# Shaping a nanobody against zebrafish Lrrc39

The target is leucine-rich repeat-containing protein 39 (Lrrc39) from Danio rerio: MTGVTVCCGTVNSIKALWETRIKKTKDDLKKEKEQKDRRAVGRLTGAWEDRIILAKLKEKIVTEEGRVILRIEKEEWKTLPPALVQLSQIQEWQLHRIGLQRIPRFISSFQSLIVLDLSRNSVTEIPKEIGKLTRLRELLLSYNRVSYVPEELGCCENLEKLELAMNRDLDELPTQLSNLKKLSHLDLSMNQFTTIPDCVVNLPSLEWLDMGSNILETLPDNIHRMEKLHTLWLPRNELEYLPDNISRMKSLDTLVLSKNKLRDIPPLMEGMSNLRFVNFRDNPLTYDVTLPDLNEDVEEEENDREMFGREFMNFYIQEARKRGSQNFTSVLNVMLEGVSETA

The binder starts as this nanobody: EVQVVESGGGLVQPGGSLRLSCAASGFTFSRYSYAMAWYRQAPGNQHERVAIITSGGSTNYPDSVKGRFTISRDNAKNTGYLQMNSLKSEDTAVYYCAARYWMEGYRPEYDYWGQGTQVTVSS

Folding the sequences together gives this model.
Amino acid sequence: MTGVTVCCGTVNSIKALWETRIKKTKDDLKKEKEQKDRRAVGRLTGAWEDRIILAKLKEKIVTEEGRVILRIEKEEWKTLPPALVQLSQIQEWQLHRIGLQRIPRFISSFQSLIVLDLSRNSVTEIPKEIGKLTRLRELLLSYNRVSYVPEELGCCENLEKLELAMNRDLDELPTQLSNLKKLSHLDLSMNQFTTIPDCVVNLPSLEWLDMGSNILETLPDNIHRMEKLHTLWLPRNELEYLPDNISRMKSLDTLVLSKNKLRDIPPLMEGMSNLRFVNFRDNPLTYDVTLPDLNEDVEEEENDREMFGREFMNFYIQEARKRGSQNFTSVLNVMLEGVSETA
Amino acid sequence: EVQVVESGGGLVQPGGSLRLSCAASGFTFSRYSYAMAWYRQAPGNQHERVAIITSGGSTNYPDSVKGRFTISRDNAKNTGYLQMNSLKSEDTAVYYCAARYWMEGYRPEYDYWGQGTQVTVSS
Repeated sequence: MTGVTVCCGTVNSIKALWETRIKKTKDDLKKEKEQKDRRAVGRLTGAWEDRIILAKLKEKIVTEEGRVILRIEKEEWKTLPPALVQLSQIQEWQLHRIGLQRIPRFISSFQSLIVLDLSRNSVTEIPKEIGKLTRLRELLLSYNRVSYVPEELGCCENLEKLELAMNRDLDELPTQLSNLKKLSHLDLSMNQFTTIPDCVVNLPSLEWLDMGSNILETLPDNIHRMEKLHTLWLPRNELEYLPDNISRMKSLDTLVLSKNKLRDIPPLMEGMSNLRFVNFRDNPLTYDVTLPDLNEDVEEEENDREMFGREFMNFYIQEARKRGSQNFTSVLNVMLEGVSETA
Repeated sequence: EVQVVESGGGLVQPGGSLRLSCAASGFTFSRYSYAMAWYRQAPGNQHERVAIITSGGSTNYPDSVKGRFTISRDNAKNTGYLQMNSLKSEDTAVYYCAARYWMEGYRPEYDYWGQGTQVTVSS
């Protein structure tokens, strides 16, 4: 008997069956479209239209790296048809620039969904049914019109990435967001937040936060509770002061504070040994300082070092200490030489 | 193009009240998302934000005025208001209305400031 029994069981059988179904559906769809276009007498409704729409949706399915993806770009879909539920095995939605206005309530039927990317649409509402998606790892809704986040988003316990940048009316979050124990990446930039919400400060695993281009005036005094935060983007806010406890953020590697209203830099930040990138550009700092030359013959007036980096920060703190002490007695200055954090 | 103009300042006794108005032109409140804020500046001091109202209606106040000042907006009239009650001498300052708006697909580009209106609290 032959030594080669190629039995590709489930995988090849499923692929062949799927390809046959796709071809048949495309042929049926073409015939239906031609019949509809010629008719002046009748119209197709109900199940027939569902078959046509489902065939179009099946053409948008791709498989990449073992994931089943619904990918639609450059095609207008203001709403998603209920027939989509028949494809509930989809693991990623990648729906960009399709003019989508609503996330459908039937989203709860997509229990295999890992990534929901609806960036650059017109979505106004996140339905409470989002909380049924317990496998969801990424929810990307940047450049939409979301003004309210439902408390049920806190039920997405496996969520690791949430992007809500440029949802221009968004100004608060539900307290239940702190239930997201795996959330490590949060983008809230280009919104109308006036504070960092308590639920964000209480996210136990957050590593990356962007709240740039909001309307923040202060940071919470308990910001140091964000023990895993290594990147904090706060450019283009209205911050006038940093809390002293910012110096206790031991994991912080990158801190961007450009284009704020900061007048000074907390002296205890000198001790932040993990802070490698810090940007104070375009703040009304009390003292004008210029970094010393590095003996490299660099004569550019717009050196990246001037308002960037730890070197600038430490130099400013040292200069502020010197200039502030000019208003104190010499005895006080001598007592604090070399190690003082006080100005 | 976009302009905001304050009015309603004046002299008032301690404990008194004043209502400031901020009239906007060059855009309509109902068409654009924006925040409206009131700032004040006393001589020798930095600008202090005393109230902000977002397009969603959320408000925020510093402790120095919380409970005494109330910001509001009337989108139909393209006008914002600051109701100032229980005024104190330390509230004496020039008050500025500012607007920041968001266009779809753009970062906020502008703060638009008025010329300011003087509020003086003294007996």

The site spans target loops bearing an acidic patch (Asp169, Asp171, Glu172), a nonpolar Ile215 with neighbouring Gln192 and Thr194, and further acids at Glu217 and Glu238. All three nanobody CDRs and some framework residues meet this surface. Numbering is sequential along each chain and follows no antibody scheme.

All structures and binding outcomes here are computed, and none comes from an assay.

## Round 1

The starting nanobody receives Ser58→Lys/Met103→Gly. In CDR2, Ser58 hydrogen-bonds to target Asp171; in CDR3, Met103 grazes target Met166 and Arg168.

The variant is predicted to bind slightly more tightly and becomes the running best. Lys58 forms a salt bridge with target Glu172, and the Gly103 backbone hydrogen-bonds to target Arg168. Either could account for the gain.

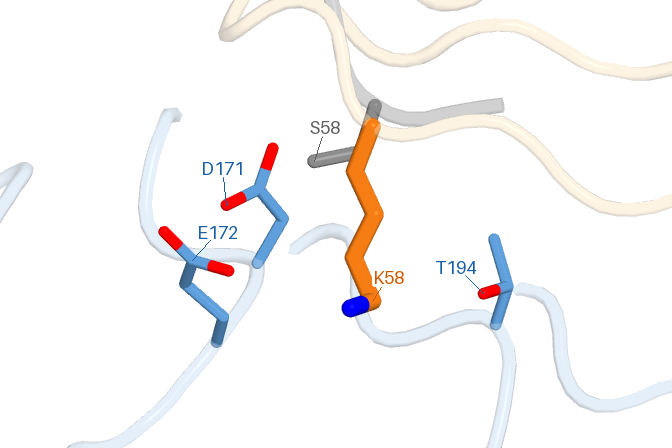
Ser58→Lys beside target Asp171, Glu172 and Thr194, with the old side chain gray, the new one orange and target residues blue. Dashes in these pictures mark polar contacts in a single prediction; a bond that most other predictions lack is treated as absent in the text.

## Round 2

Lys58→Ser/Gly105→Ser changes the lysine paired with target Glu172 and a CDR3 glycine lacking stable contacts.

The pair is predicted to be slightly deleterious and is dropped. Ser58 regains its hydrogen bond to target Asp171, while Ser105 only brushes target Met166, perhaps too little to replace the salt bridge.

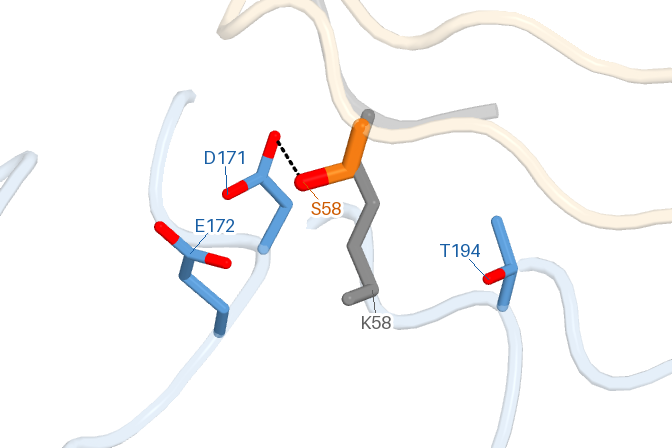
Lys58→Ser near target Asp171, Glu172 and Thr194.

## Round 3

Lys58→Ser/Tyr101→Phe joins the same reversion to a change at a CDR3 tyrosine with no lasting target contact.

Predicted binding is weaker, so the running best stands. Ser58 bonds to target Asp171, Phe101 finds no partner, and binder Gln46 stops resting against target Arg263. Binder Tyr106 gains contacts, however, leaving the cause unclear.

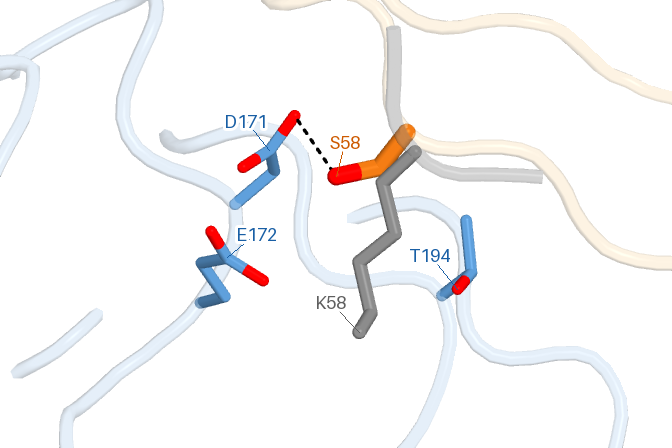
Lys58→Ser with target Asp171, Glu172 and Thr194.

## Round 4

Ala35→Thr/Lys58→Ser alters the salt-bridging lysine and a CDR1 alanine that lightly touches target Gln192 and Ile215.

This design is predicted to bind far more weakly and is discarded. It cannot be placed reliably on the target. Since other Ser58 variants retain a pose, the branched threonine may be too bulky here.

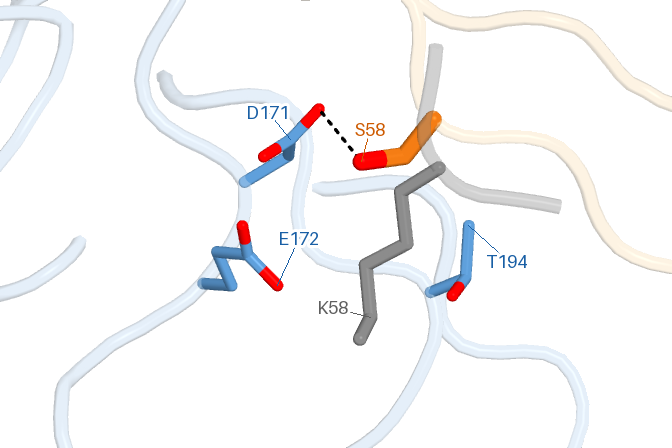
Lys58→Ser alongside target Asp171, Glu172 and Thr194.

## Round 5

Lys58→Ser/Gly103→Tyr replaces that lysine again, along with the glycine whose backbone bonds to target Arg168.

The combination is predicted to be deleterious and is not kept. Ser58 bonds to target Asp171, but Tyr103 merely skims Arg168. Methionine also lacks the backbone bond, suggesting that glycine's flexibility permits it.

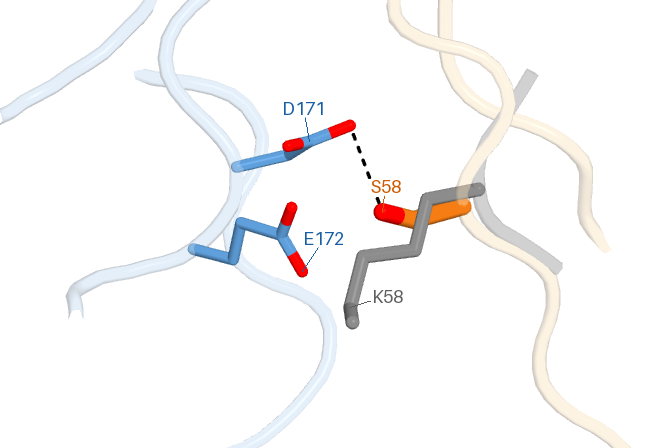
Lys58→Ser near target Asp171 and Glu172, with the old binder overlaid on the new pose.

## Round 6

Arg31→Ser/Tyr32→Gly/Lys58→Ser changes two CDR1 residues without stable contacts, plus the partner of target Glu172.

The result is predicted to bind more tightly and becomes the running best. Ser31 and Gly32 remain unengaged, Ser58 bonds to target Asp171, and binder Trp102 gains a hydrogen bond to the backbone of target Asn191. Smaller CDR1 residues may let CDR3 settle differently.

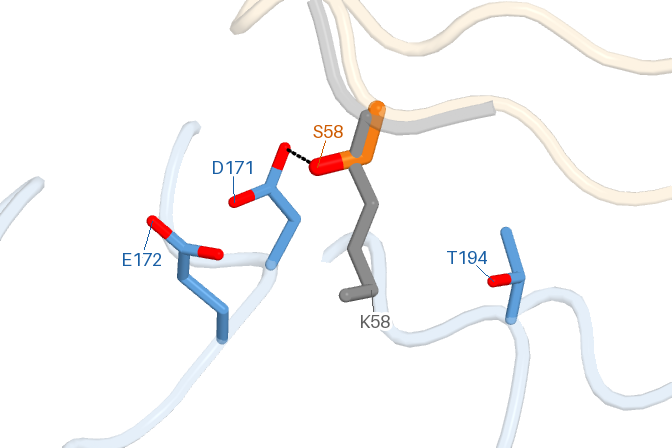
Lys58→Ser in the vicinity of target Asp171, Glu172 and Thr194.

## Round 7

Ser31→Arg/Gly32→Tyr/Tyr106→Phe reverts the noncontacting CDR1 pair and removes the hydroxyl from a CDR3 tyrosine that grazes target Met166.

Binding is predicted to weaken, and the running best is retained. None of the new residues holds a contact. The pose shifts: binder Glu104 pairs with target Arg168, while binder Trp102 loses its packing against target Asn191. That loss may matter, but cannot be assigned to one mutation.

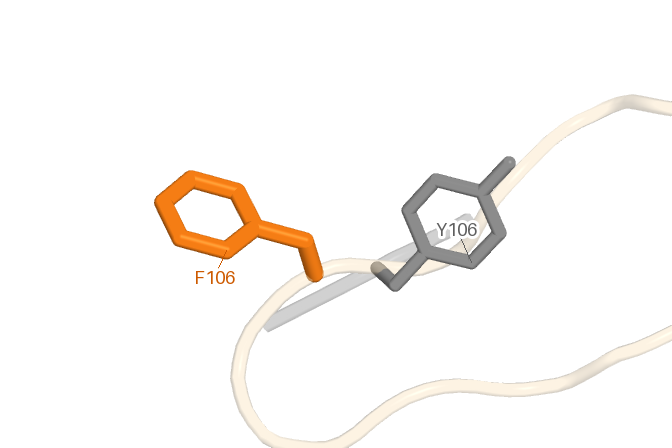
Tyr106→Phe, with no target residue near enough to draw.

## Round 8

Ser31→Arg/Gly32→Tyr/Ile52→Val combines the CDR1 reversion with shortening a CDR2 side chain that lies against target Thr194 and Ile215.

The set is predicted to be slightly deleterious and is left behind. Val52 reaches Thr194 but not Ile215. Reduced hydrophobic contact is a plausible cause, as is the restored CDR1 pair.

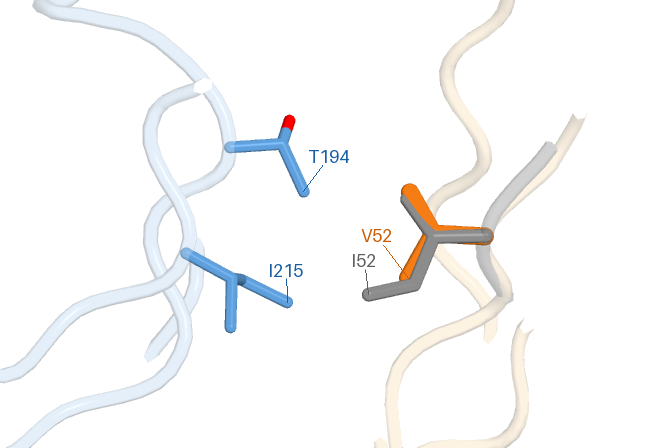
Ile52→Val beside target Thr194 and Ile215.

## Round 9

Ser31→Arg/Gly32→Tyr/Ala99→Thr changes the CDR1 pair and an alanine at the base of CDR3, all without persistent target contacts.

The variant is predicted to bind more weakly and is set aside. The new residues stay unengaged. Although binder Tyr106 and Tyr110 gain contacts, framework Tyr39 and Arg49 lose their bonds to target Glu238, and Arg49 releases the backbone of target Ile215. These indirect losses probably outweigh the gains.

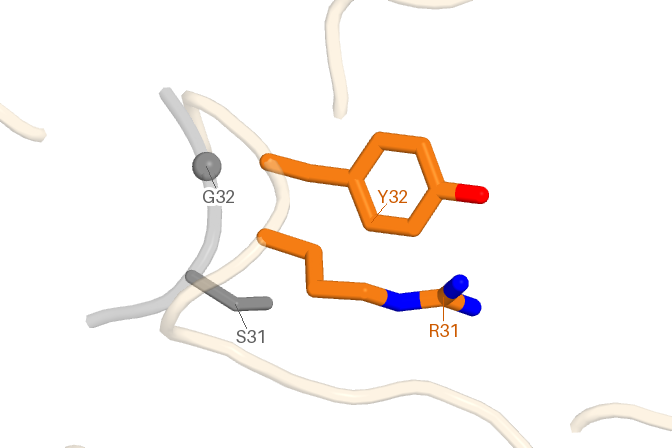
Ser31→Arg/Gly32→Tyr, with no target residue within drawing range.

## Round 10

Ser31→Arg/Gly32→Tyr/Tyr110→Phe again involves only positions lacking stable contacts, the last in CDR3.

Weaker binding is predicted, leaving the running best unchanged. Phe110 settles against target Ile215 and Glu238, and binder Glu104 pairs with target Arg145. However, binder Asn60, Arg100 and Trp102 lose interactions with target Thr194, Glu238 and Asn191, respectively. A nonpolar ring beside Glu238 may compensate poorly for the lost Arg100 salt bridge.

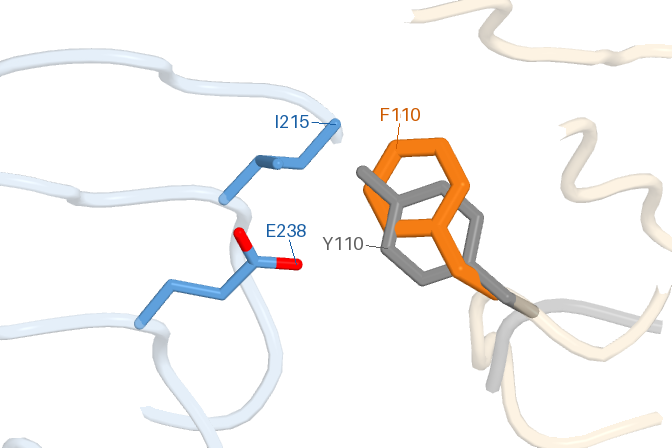
Tyr110→Phe beside target Ile215 and Glu238.

## Round 11

Gly56→Lys/Gly105→Tyr/Tyr106→Gly/Arg107→Trp spans CDR2 and CDR3. Gly56 brushes target Asp171, Gly105 and Tyr106 graze target Met166, and Arg107 has no steady partner.

This design is predicted to bind far more tightly and becomes the running best. Lys56 forms a salt bridge with target Asp171, lies against target Asp169 and hydrogen-bonds to the backbone of target Ser147. Trp107 rests on target Arg236, while Tyr105 and Gly106 make only glancing contact. Lysine complements the acidic patch and aromatic rings pair well with arginine, so both may contribute.

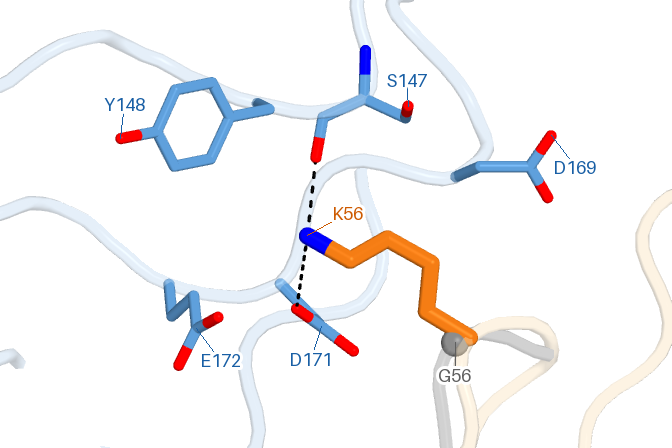
Gly56→Lys among target Ser147, Tyr148, Asp169, Asp171 and Glu172.

## Round 12

Lys56→Leu alone replaces the side chain contacting target Ser147, Asp169 and Asp171.

The mutation is predicted to be neutral, and Lys56 stays. Leucine still lies against Ser147 and Asp169, so the charge appears dispensable. Filling the space may suffice, or new contacts from binder Arg100, Glu104 and Trp107 may compensate.

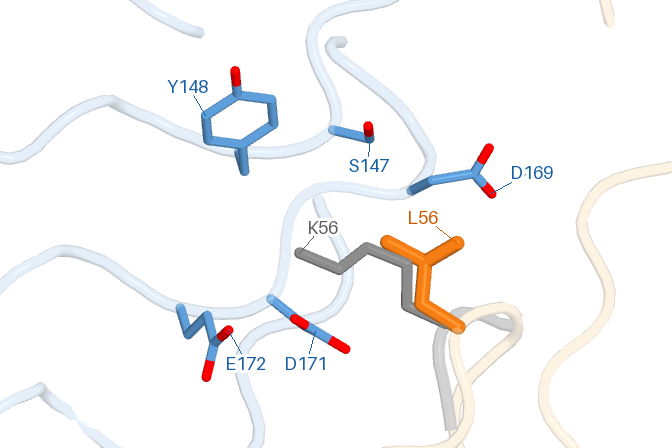
Lys56→Leu among target Ser147, Tyr148, Asp169, Asp171 and Glu172.

## Round 13

Tyr105→Gly/Gly106→Tyr/Trp107→Arg reverts two CDR3 residues that skim target Met166 and the tryptophan resting on target Arg236.

Predicted binding is about the same, so the running best holds. Gly105 and Arg107 lack stable contacts, but Tyr106 lies against target Met166, Met190 and Ser213, bonding to the Ser213 backbone. With Lys56 present either loop serves, which points to position 56 as the main source of the gain in round 11.

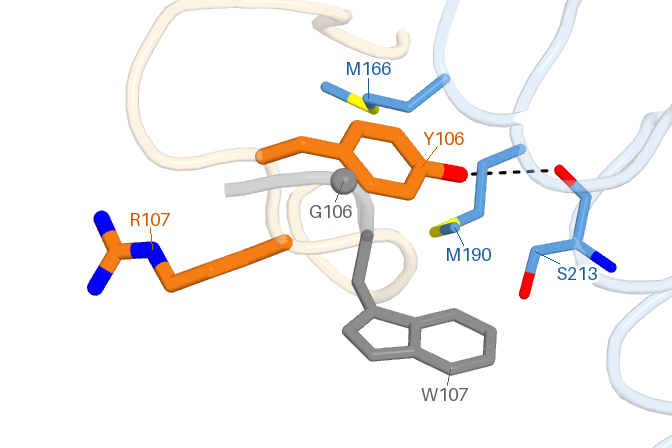
Gly106→Tyr/Trp107→Arg near target Met166, Met190 and Ser213, with the old binder overlaid on the new pose.

## Round 14

Lys56→Phe/Glu104→Met changes the lysine at the acidic patch and a CDR3 glutamate that lightly touches target Met166 and Arg168.

The pair is predicted to be strongly deleterious and is rejected. No trustworthy pose emerges, so contacts cannot explain the result. Phenylalanine may not fit where leucine does, or Glu104's charge may matter near the target's arginines.

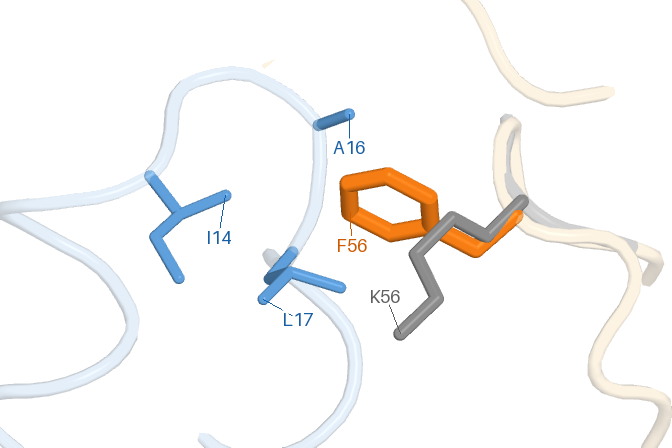
Lys56→Phe with target Ile14, Ala16 and Leu17, the old binder overlaid on the new pose.

## What the target wants

The best design overall comes from round 11: EVQVVESGGGLVQPGGSLRLSCAASGFTFSSGSYAMAWYRQAPGNQHERVAIITSKGSTNYPDSVKGRFTISRDNAKNTGYLQMNSLKSEDTAVYYCAARYWGEYGWPEYDYWGQGTQVTVSS

It carries Arg31→Ser/Tyr32→Gly/Gly56→Lys/Met103→Gly/Gly105→Tyr/Tyr106→Gly/Arg107→Trp and is predicted to bind far more tightly than the start, with moderate confidence in the modelled interface.

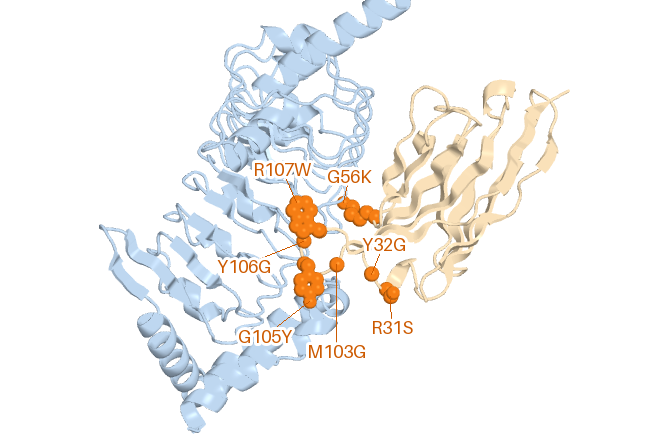
The final complex, with the target pale blue, the binder pale orange and side chains differing from the start as orange spheres.

The predictions favor small hydrogen-bonding binder residues (Ser33, Thr54, Ser55, Ser58) around target Asp169 and Asp171, with lysine or leucine rather than glycine at binder position 56. Hydrophobic Ile52 and Trp102 of the binder cover target Ile215. Binder Tyr39, Arg49 and Arg100 supply a hydroxyl and positive charges to target Glu238, with Arg49 also reaching target Glu217.

Elsewhere in the binder, the predictions favor small residues at 31 and 32 and glycine at 103, and accept either tested arrangement at 105–107. They discourage changes that disturb the bonds to target Glu238. Threonine at 35 or 99, valine at 52, and Phe56 with Met104 also warrant caution, though each appears only alongside other mutations.